The target is acyl carrier protein from Pseudomonadota.

Target sequence: MSESDRLVPKLVSLLEDFTQDWDRDSEAPMTRDTKLLADLGFESIDIIQLLVAIEQDITHKKVPFDQLLMSKGRYVDDLSIGQIADFLAQHTA

Starting minibinder sequence: SNRRDLEIATLRVLLEMFFRAYERVYLAEEEDEEEDEEFEEALEFIEFLLEIMAEFRKRDPEIFKEVVEEMAEKMAAQ

This is the structural model for those sequences.
Amino acid sequence: MSESDRLVPKLVSLLEDFTQDWDRDSEAPMTRDTKLLADLGFESIDIIQLLVAIEQDITHKKVPFDQLLMSKGRYVDDLSIGQIADFLAQHTA
Amino acid sequence: SNRRDLEIATLRVLLEMFFRAYERVYLAEEEDEEEDEEFEEALEFIEFLLEIMAEFRKRDPEIFKEVVEEMAEKMAAQ
């Protein structure tokens, strides 16, 4: 089991708390393939707040999130839970 | 309870990313404009960050002002 696979449940738990008061369709379970904007209704400001929450609750140290947001030389249109987990596994192991 | 601290921390992360992108675009000493796709991407990222900063300023102008002034002082001291 990869470190990324271990991070997914932590990210799901954080995201459930993060979005608990949102007007969204909460019937769909969150998975590695769940996308922040398309599936959870994130706005850009929410993304930055989530990244801070990840540092506080999961990694407990700074993470180079500008690298996460600019994948392959361009900033990303959306992020899945799996993409975040993979990134964190590479930068916190 | 700790909402003010979370907003301050979020804005610091946002401004750190903005400053790094700003350095690449405006303070770098590179002069090869013809092939610098990183320059164009940095400009797009700056626009993205500015939109988020505007939203923060709208939500809490006092916190926004305090953190921007704090970061500006740190940059001037370096």
């Amino acid at each position: 089991m990869s470190e990324s696979d271990r991070l997914v449940p932590k990210l799901v738990s954080l995201l459930e708390d993060f979005t608990q008061d949102w007007d969204r369709d909460s019937e769909a379970p969150m998975t590695r393939d769940t996308k922040l904007l398309a599936d959870l209704g994130f706005e850009s400001i929410d993304i930055i707040q989530l990244l801070v929450a990840i540092e506080q609750d999961i990694t407990h140290k700074k993470v180079p999130f500008d690298q996460l947001l600019m994948s392959k030389g361009r900033y990303v249109d959306d992020l899945s839970i799996g993409q975040i987990a993979d990134f964190l596994a590479q930068h916190t192991a | 309870s700790n909402r003010r601290d979370l907003e301050i921390a979020t804005l610091r992360v946002l401004l750190e990313m903005f400053f790094r992108a700003y350095e690449r675009v405006y303070l770098a000493e590179e002069e090869d404009e013809e092939e610098d796709e990183e320059f164009e991407e940095a400009l797009e990222f700056i626009e993205f960050l500015l939109e988020i900063m505007a939203e923060f300023r709208k939500r809490d102008p006092e916190i926004f002002k305090e953190v921007v002034e704090e970061m500006a002082e740190k940059m001037a001291a370096q």

All structures and effects on binding described here are computed predictions, not laboratory measurements.

## Variant 1

What does E16L, in the binder's first helix, do to the starting design?

Result: The change is predicted to be deleterious. E16 forms a salt bridge with target K62, whereas leucine finds no steady partner, and binder F45 also loses contact with target D66. The missing charge pair may explain the setback. The starting design remains the baseline.

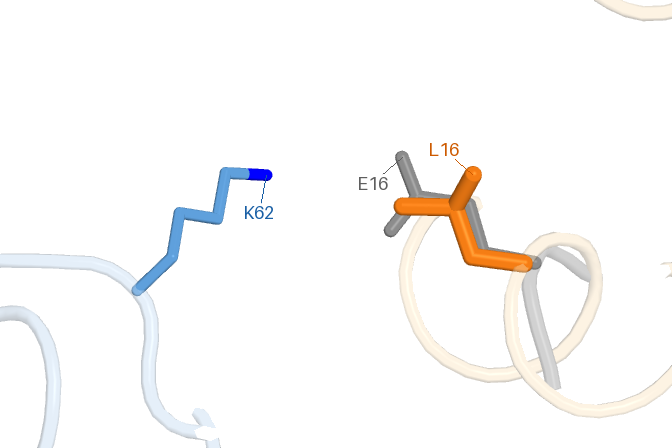
E16L beside target K62, with the old side chain in gray, the new one in orange and the target in blue. Dashes in these pictures mark polar contacts in a single prediction; the text goes by what most predictions agree on, which may be fewer bonds.

## Variant 2

How does I52T fare in the second helix?

Result: Predicted binding is improved. The isoleucine rests against target S44, I45 and I48. Threonine gives up I48 but keeps the others and hydrogen-bonds to S44, so a small polar group seems to suit this serine's surroundings. I52T enters the baseline.

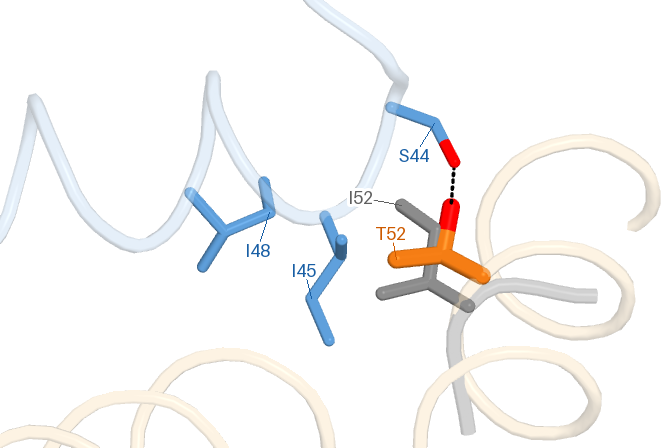
I52T with target S44, I45 and I48.

## Variant 3

What follows from M75R in the third helix?

Result: The change is predicted to be neutral. Neither methionine nor arginine makes steady contact with the target, which probably leaves the new charge little to act on. M75 stays.

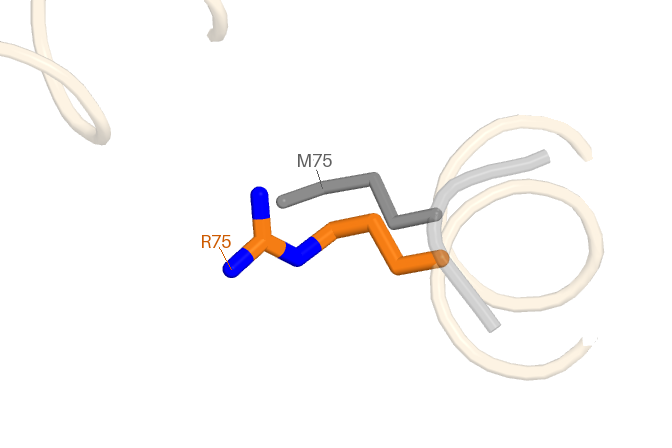
M75R, with no target residue near enough to be drawn.

## Variant 4

What happens with F48P in the second helix?

Result: Predicted binding is sharply reduced, and no reliable bound arrangement emerges. Binder F48 lies against target S44, I48 and Y75. Proline removes that broad aromatic surface and tends to disrupt helices, and either effect could be responsible. F48 is retained.

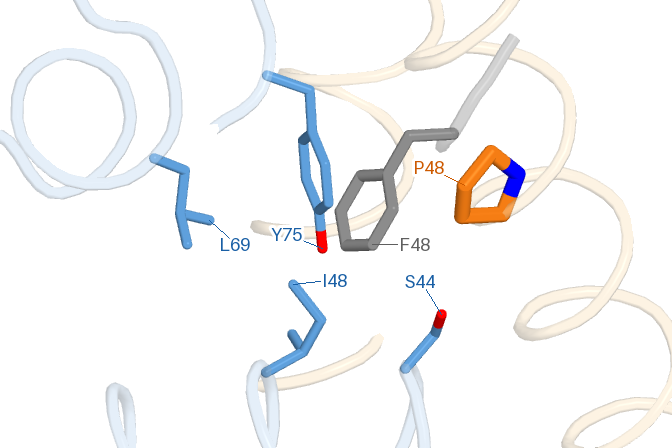
F48P with target S44, I48, L69 and Y75.

## Variant 5

What is the effect of T10H in the first helix?

Result: It is computed to be strongly unfavorable. T10 sits against target I48 and Q49, but with histidine the binder cannot be placed with confidence. The ring may be too bulky for this spot. The baseline stands.

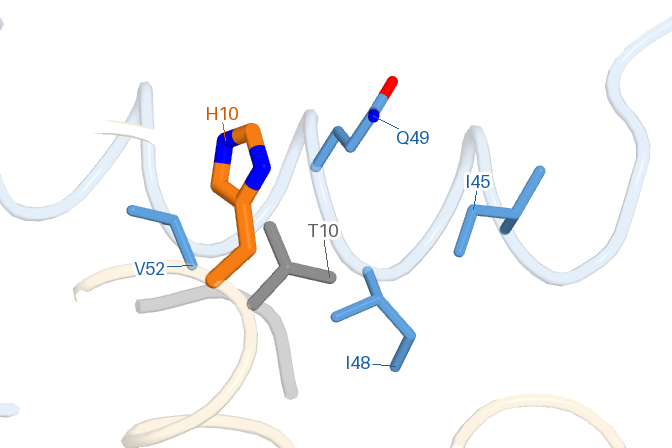
T10H with target I45, I48, Q49 and V52.

## Variant 6

How does the first helix respond to T10L+R20W?

Result: Predicted binding is greatly reduced, again without a dependable model of the complex. Leucine adds bulk where T10 meets target I48 and Q49, and tryptophan cannot reproduce the salt bridge from R20 to target D66. Their effects cannot be separated, and neither is kept.

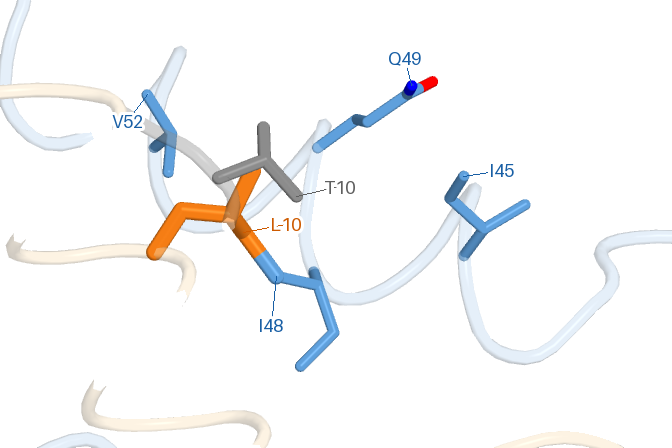
The T10L change with target I45, I48, Q49 and V52.

## Variant 7

What comes of E44K+E55Q in the second helix?

Result: The pair is predicted to be beneficial. Binder E44 only grazes target Y75, while lysine settles against it. E55 lies near the like-charged target E43; glutamine removes that charge and hydrogen-bonds to target S44 and the I45 backbone. Elsewhere, binder F48 gains target I47 and binder E41 loses target G73. Less repulsion and better packing could both contribute, and both changes join the baseline.

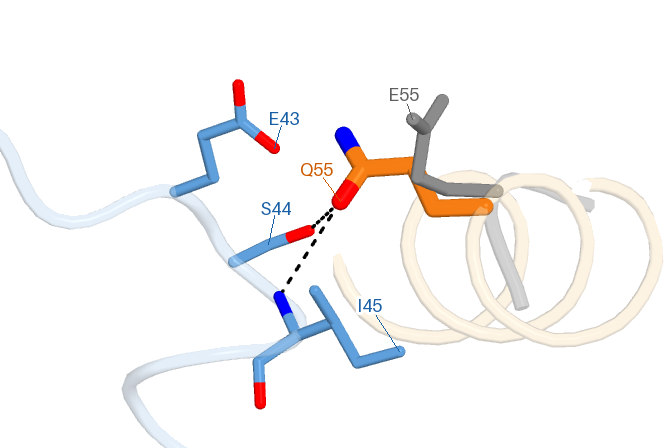
The E55Q change with target E43, S44 and I45.

## Variant 8

What does Q55L do at the same site?

Result: Predicted binding is essentially unchanged. Leucine loses the glutamine's hydrogen bonds and only brushes target S44 and I45. Those bonds therefore seem dispensable, and avoiding a negative charge near target E43 may matter more. The baseline keeps Q55.

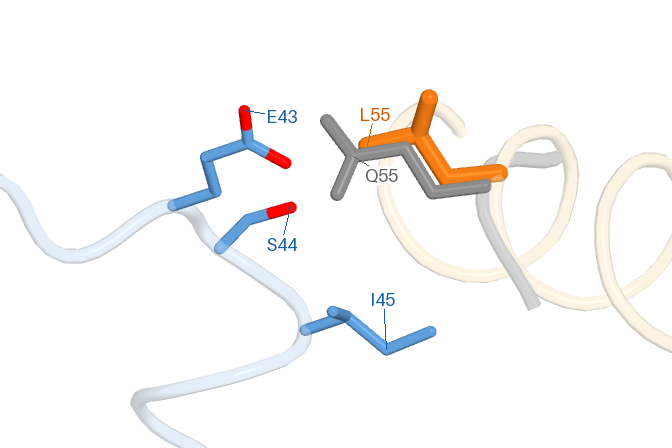
Q55L with target E43, S44 and I45.

## Variant 9

How does T10S compare with the baseline?

Result: This change is computed to be favorable. Serine stays against target Q49 but lets go of I48, while binder M17 gains contact with target F65. Removing a methyl group may let the helix sit more comfortably, consistent with the poor showing of larger residues here. S10 is carried forward.

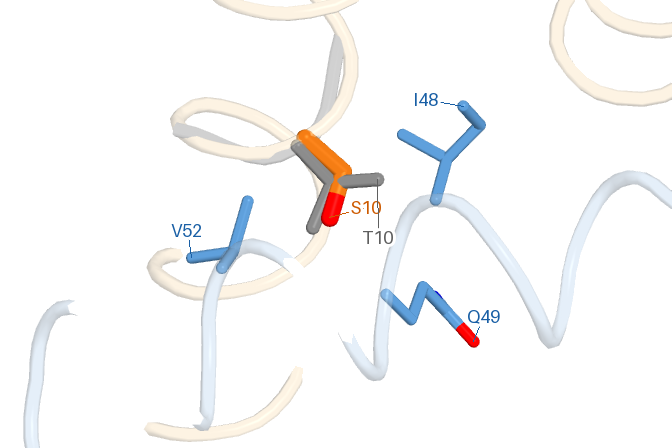
T10S with target I48, Q49 and V52.

## Variant 10

What about E7F+K74E, in the first and third helices?

Result: Predicted binding is improved. E7 has no steady target contact, and phenylalanine only skims target I45 and Q49. Binder position 74 makes no lasting contact with either side chain. Binder L6 gains target A53, and S10 picks up target I48. Meanwhile, binder E16 loses its salt bridge to target K62, and binder M17 and F48 lose target F65 and I47, respectively.

These mixed shifts do not clearly explain the gain, though they suggest the E16 bridge is not indispensable. Both changes enter the baseline.

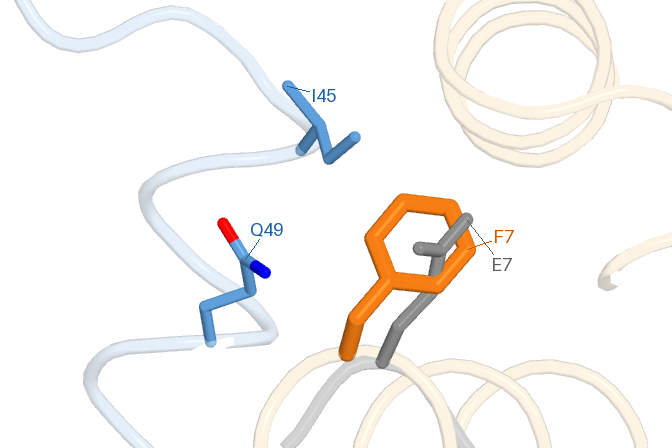
The E7F change with target I45 and Q49.

## Variant 11

What is the outcome of F45K in the second helix?

Result: It is predicted to be deleterious. Binder F45 spans target D66, L69, M70 and Y75, whereas lysine holds only M70. Binder M17 also loses target L69, R20 its bridge to target D66, and E41 its packing against target R74. A flexible, charged chain seems a poor substitute for a ring on this largely nonpolar patch. F45 stays.

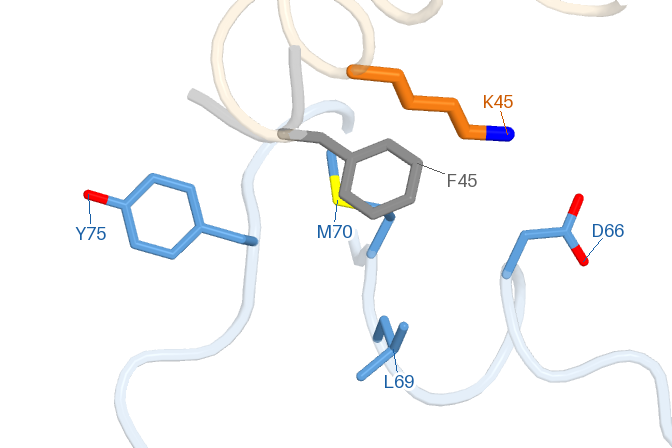
F45K with target D66, L69, M70 and Y75.

## Variant 12

How does T52N perform?

Result: Predicted binding is reduced. Asparagine preserves the threonine's hydrogen bond and contact with target S44, but trades packing against target I45 for a bond to its backbone. Binder Q55 loses its own bond to that backbone. Threonine may fit better because it offers both a hydroxyl and a nonpolar methyl group, and it remains in the baseline.

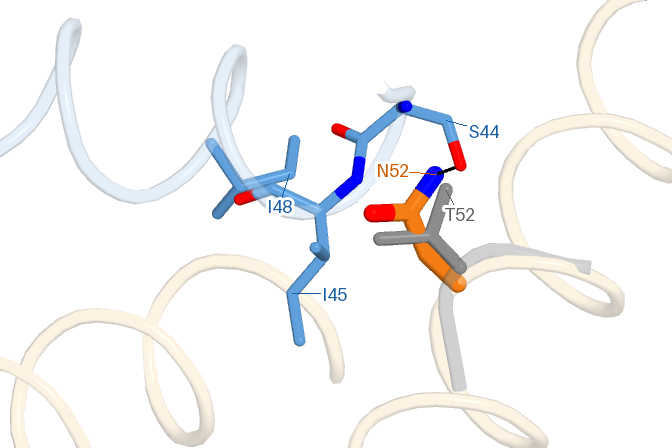
T52N with target S44, I45 and I48.

## Variant 13

What do E41S+F45W do together in the second helix?

Result: The combination is computed to be unfavorable. E41 lies against target R74 and hydrogen-bonds to the Y75 backbone; the shorter serine instead touches target G73 and bonds to its backbone. Tryptophan keeps the phenylalanine's contacts with target D66, L69 and M70 but loses Y75, and binder M17 parts from D66 and L69. Either change could be loosening the fit. Neither is adopted.

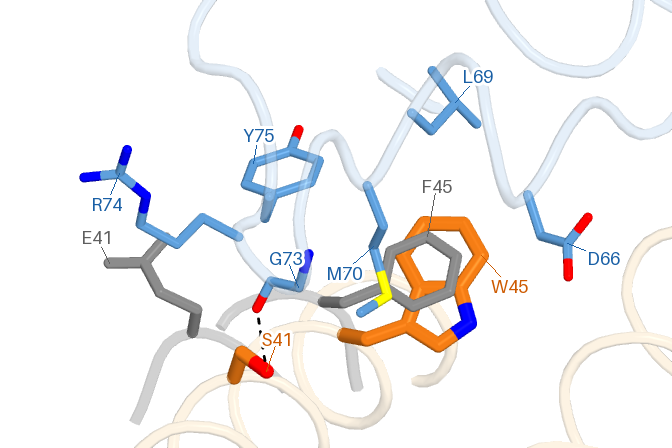
E41S+F45W with target D66, L69, M70, G73, R74 and Y75.

## Variant 14

What follows from L6E+S10K in the first helix?

Result: The pair is predicted to be strongly deleterious. L6 covers target Q49, V52 and A53, while glutamate makes no steady contact. Lysine at 10 keeps target Q49 and swaps I48 for V52. Binder E16 regains target K62 and M17 regains target F65, but Q55 loses its bond to the target I45 backbone. Lost nonpolar packing and crowding at 10 are both plausible causes. The baseline stands.

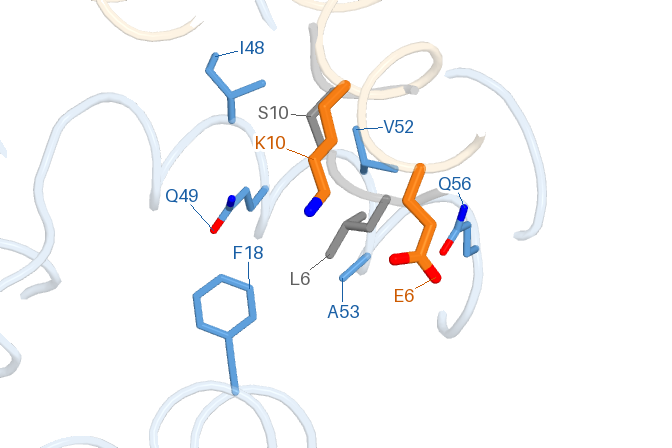
L6E+S10K with target F18, I48, Q49, V52, A53 and Q56.

## Variant 15

What is the effect of R20Q in the first helix?

Result: Predicted binding is about the same. Arginine's salt bridge with target D66 gives way to a glancing contact from glutamine, suggesting that this charge pair contributes little. R20 is retained.

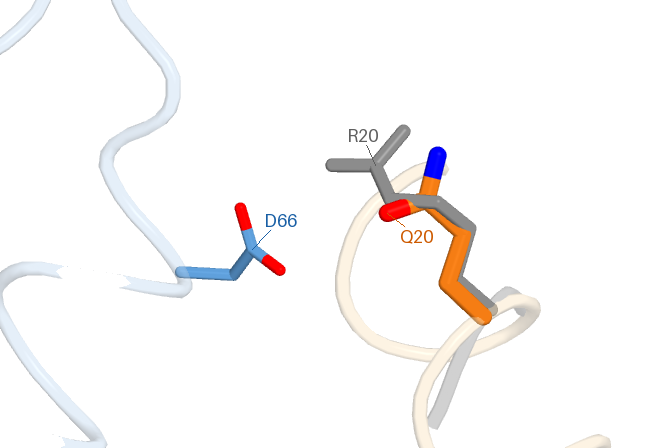
R20Q with target D66.

## Variant 16

How does E41Q fare?

Result: The change is predicted to be neutral. Like glutamate, glutamine rests against target R74 and hydrogen-bonds to the Y75 backbone. Reach and hydrogen bonding appear to count for more than charge here. E41 stays.

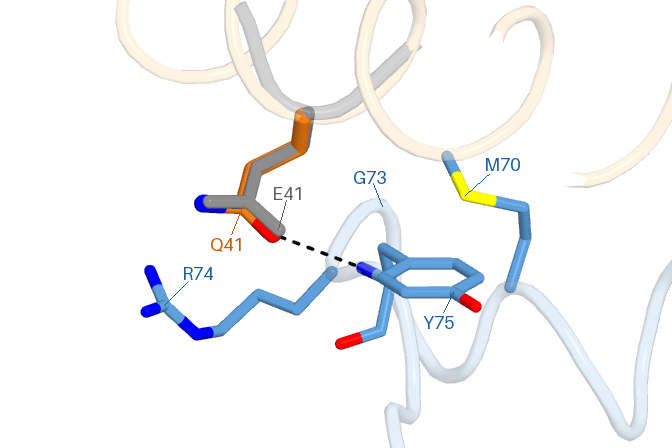
E41Q with target M70, G73, R74 and Y75.

## Variant 17

What happens with S10G+F45V?

Result: This variant is computed to be highly unfavorable. Serine packs against target I48 and Q49, whereas glycine makes only faint contact with I48 and V52. Valine retains just M70 from the target patch beneath binder F45. Binder E16 recovers its bridge to target K62 and binder F48 gains target L69, without making up the loss. Reduced packing at either site, or glycine's tendency to weaken helices, could be responsible. Neither change is kept.

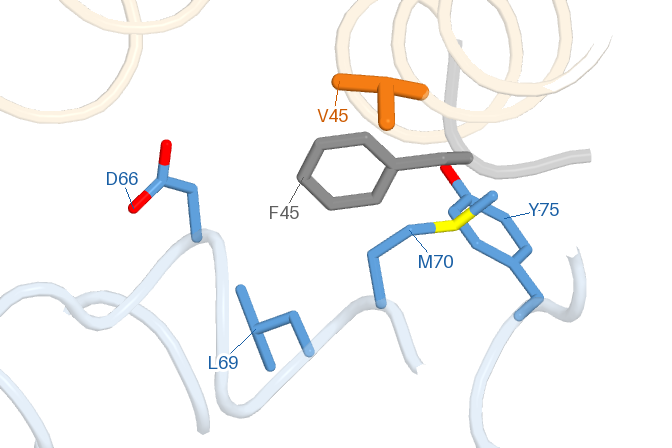
The F45V change with target D66, L69, M70 and Y75.

## What the predictions favor

The best design is variant 10, which carries E7F+S10 in the first helix and combines all the retained changes: E7F+T10S+E44K+I52T+E55Q+K74E. Its predicted binding is far better than that of the starting design, and its interface is modelled with confidence.

Final sequence: SNRRDLFIASLRVLLEMFFRAYERVYLAEEEDEEEDEEFEEALKFIEFLLETMAQFRKRDPEIFKEVVEEMAEEMAAQ

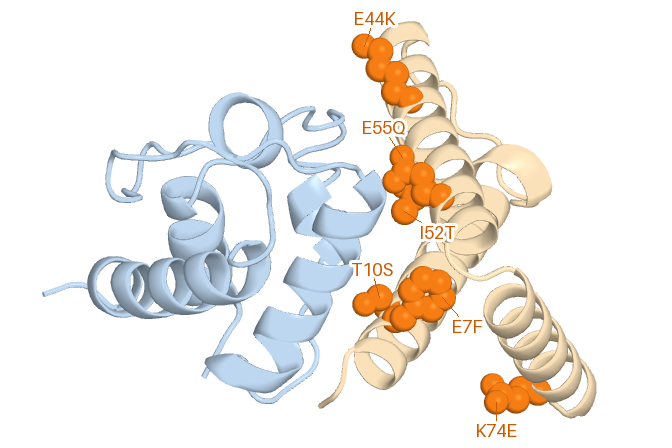
The final complex, with the target in pale blue, the binder in pale orange and side chains that differ from the start as orange spheres.

The predictions favor nonpolar coverage from the binder's first two helices. Binder F45 spans target D66, L69, M70 and Y75, and binder F48 meets target S44, I48 and Y75; phenylalanine fares best among the residues tried at both. Binder L6 and V13 cover target V52, L14 meets target I48, M17 meets target L69, and F56 and R59 rest on target I45. Of these, only L6 is varied, and only in a pair.

Small polar side chains are favored at two binder positions: serine at 10, beside target I48 and Q49, and threonine at 52, beside target S44 and I45. An uncharged residue at binder 55 appears to suit the neighborhood of target E43. Near target R74 and Y75, glutamate or glutamine serves at binder 41, and lysine at 44 adds packing, though its separate benefit is unknown.

The predictions argue against bulk at binder 10, proline at 48, lysine at 45, asparagine at 52 and leucine at 16, and less certainly against a negative charge at 6 or a small residue at 45. They give little reason to trade close packing for salt bridges to target K62 or D66, since each can be lost without a predicted penalty.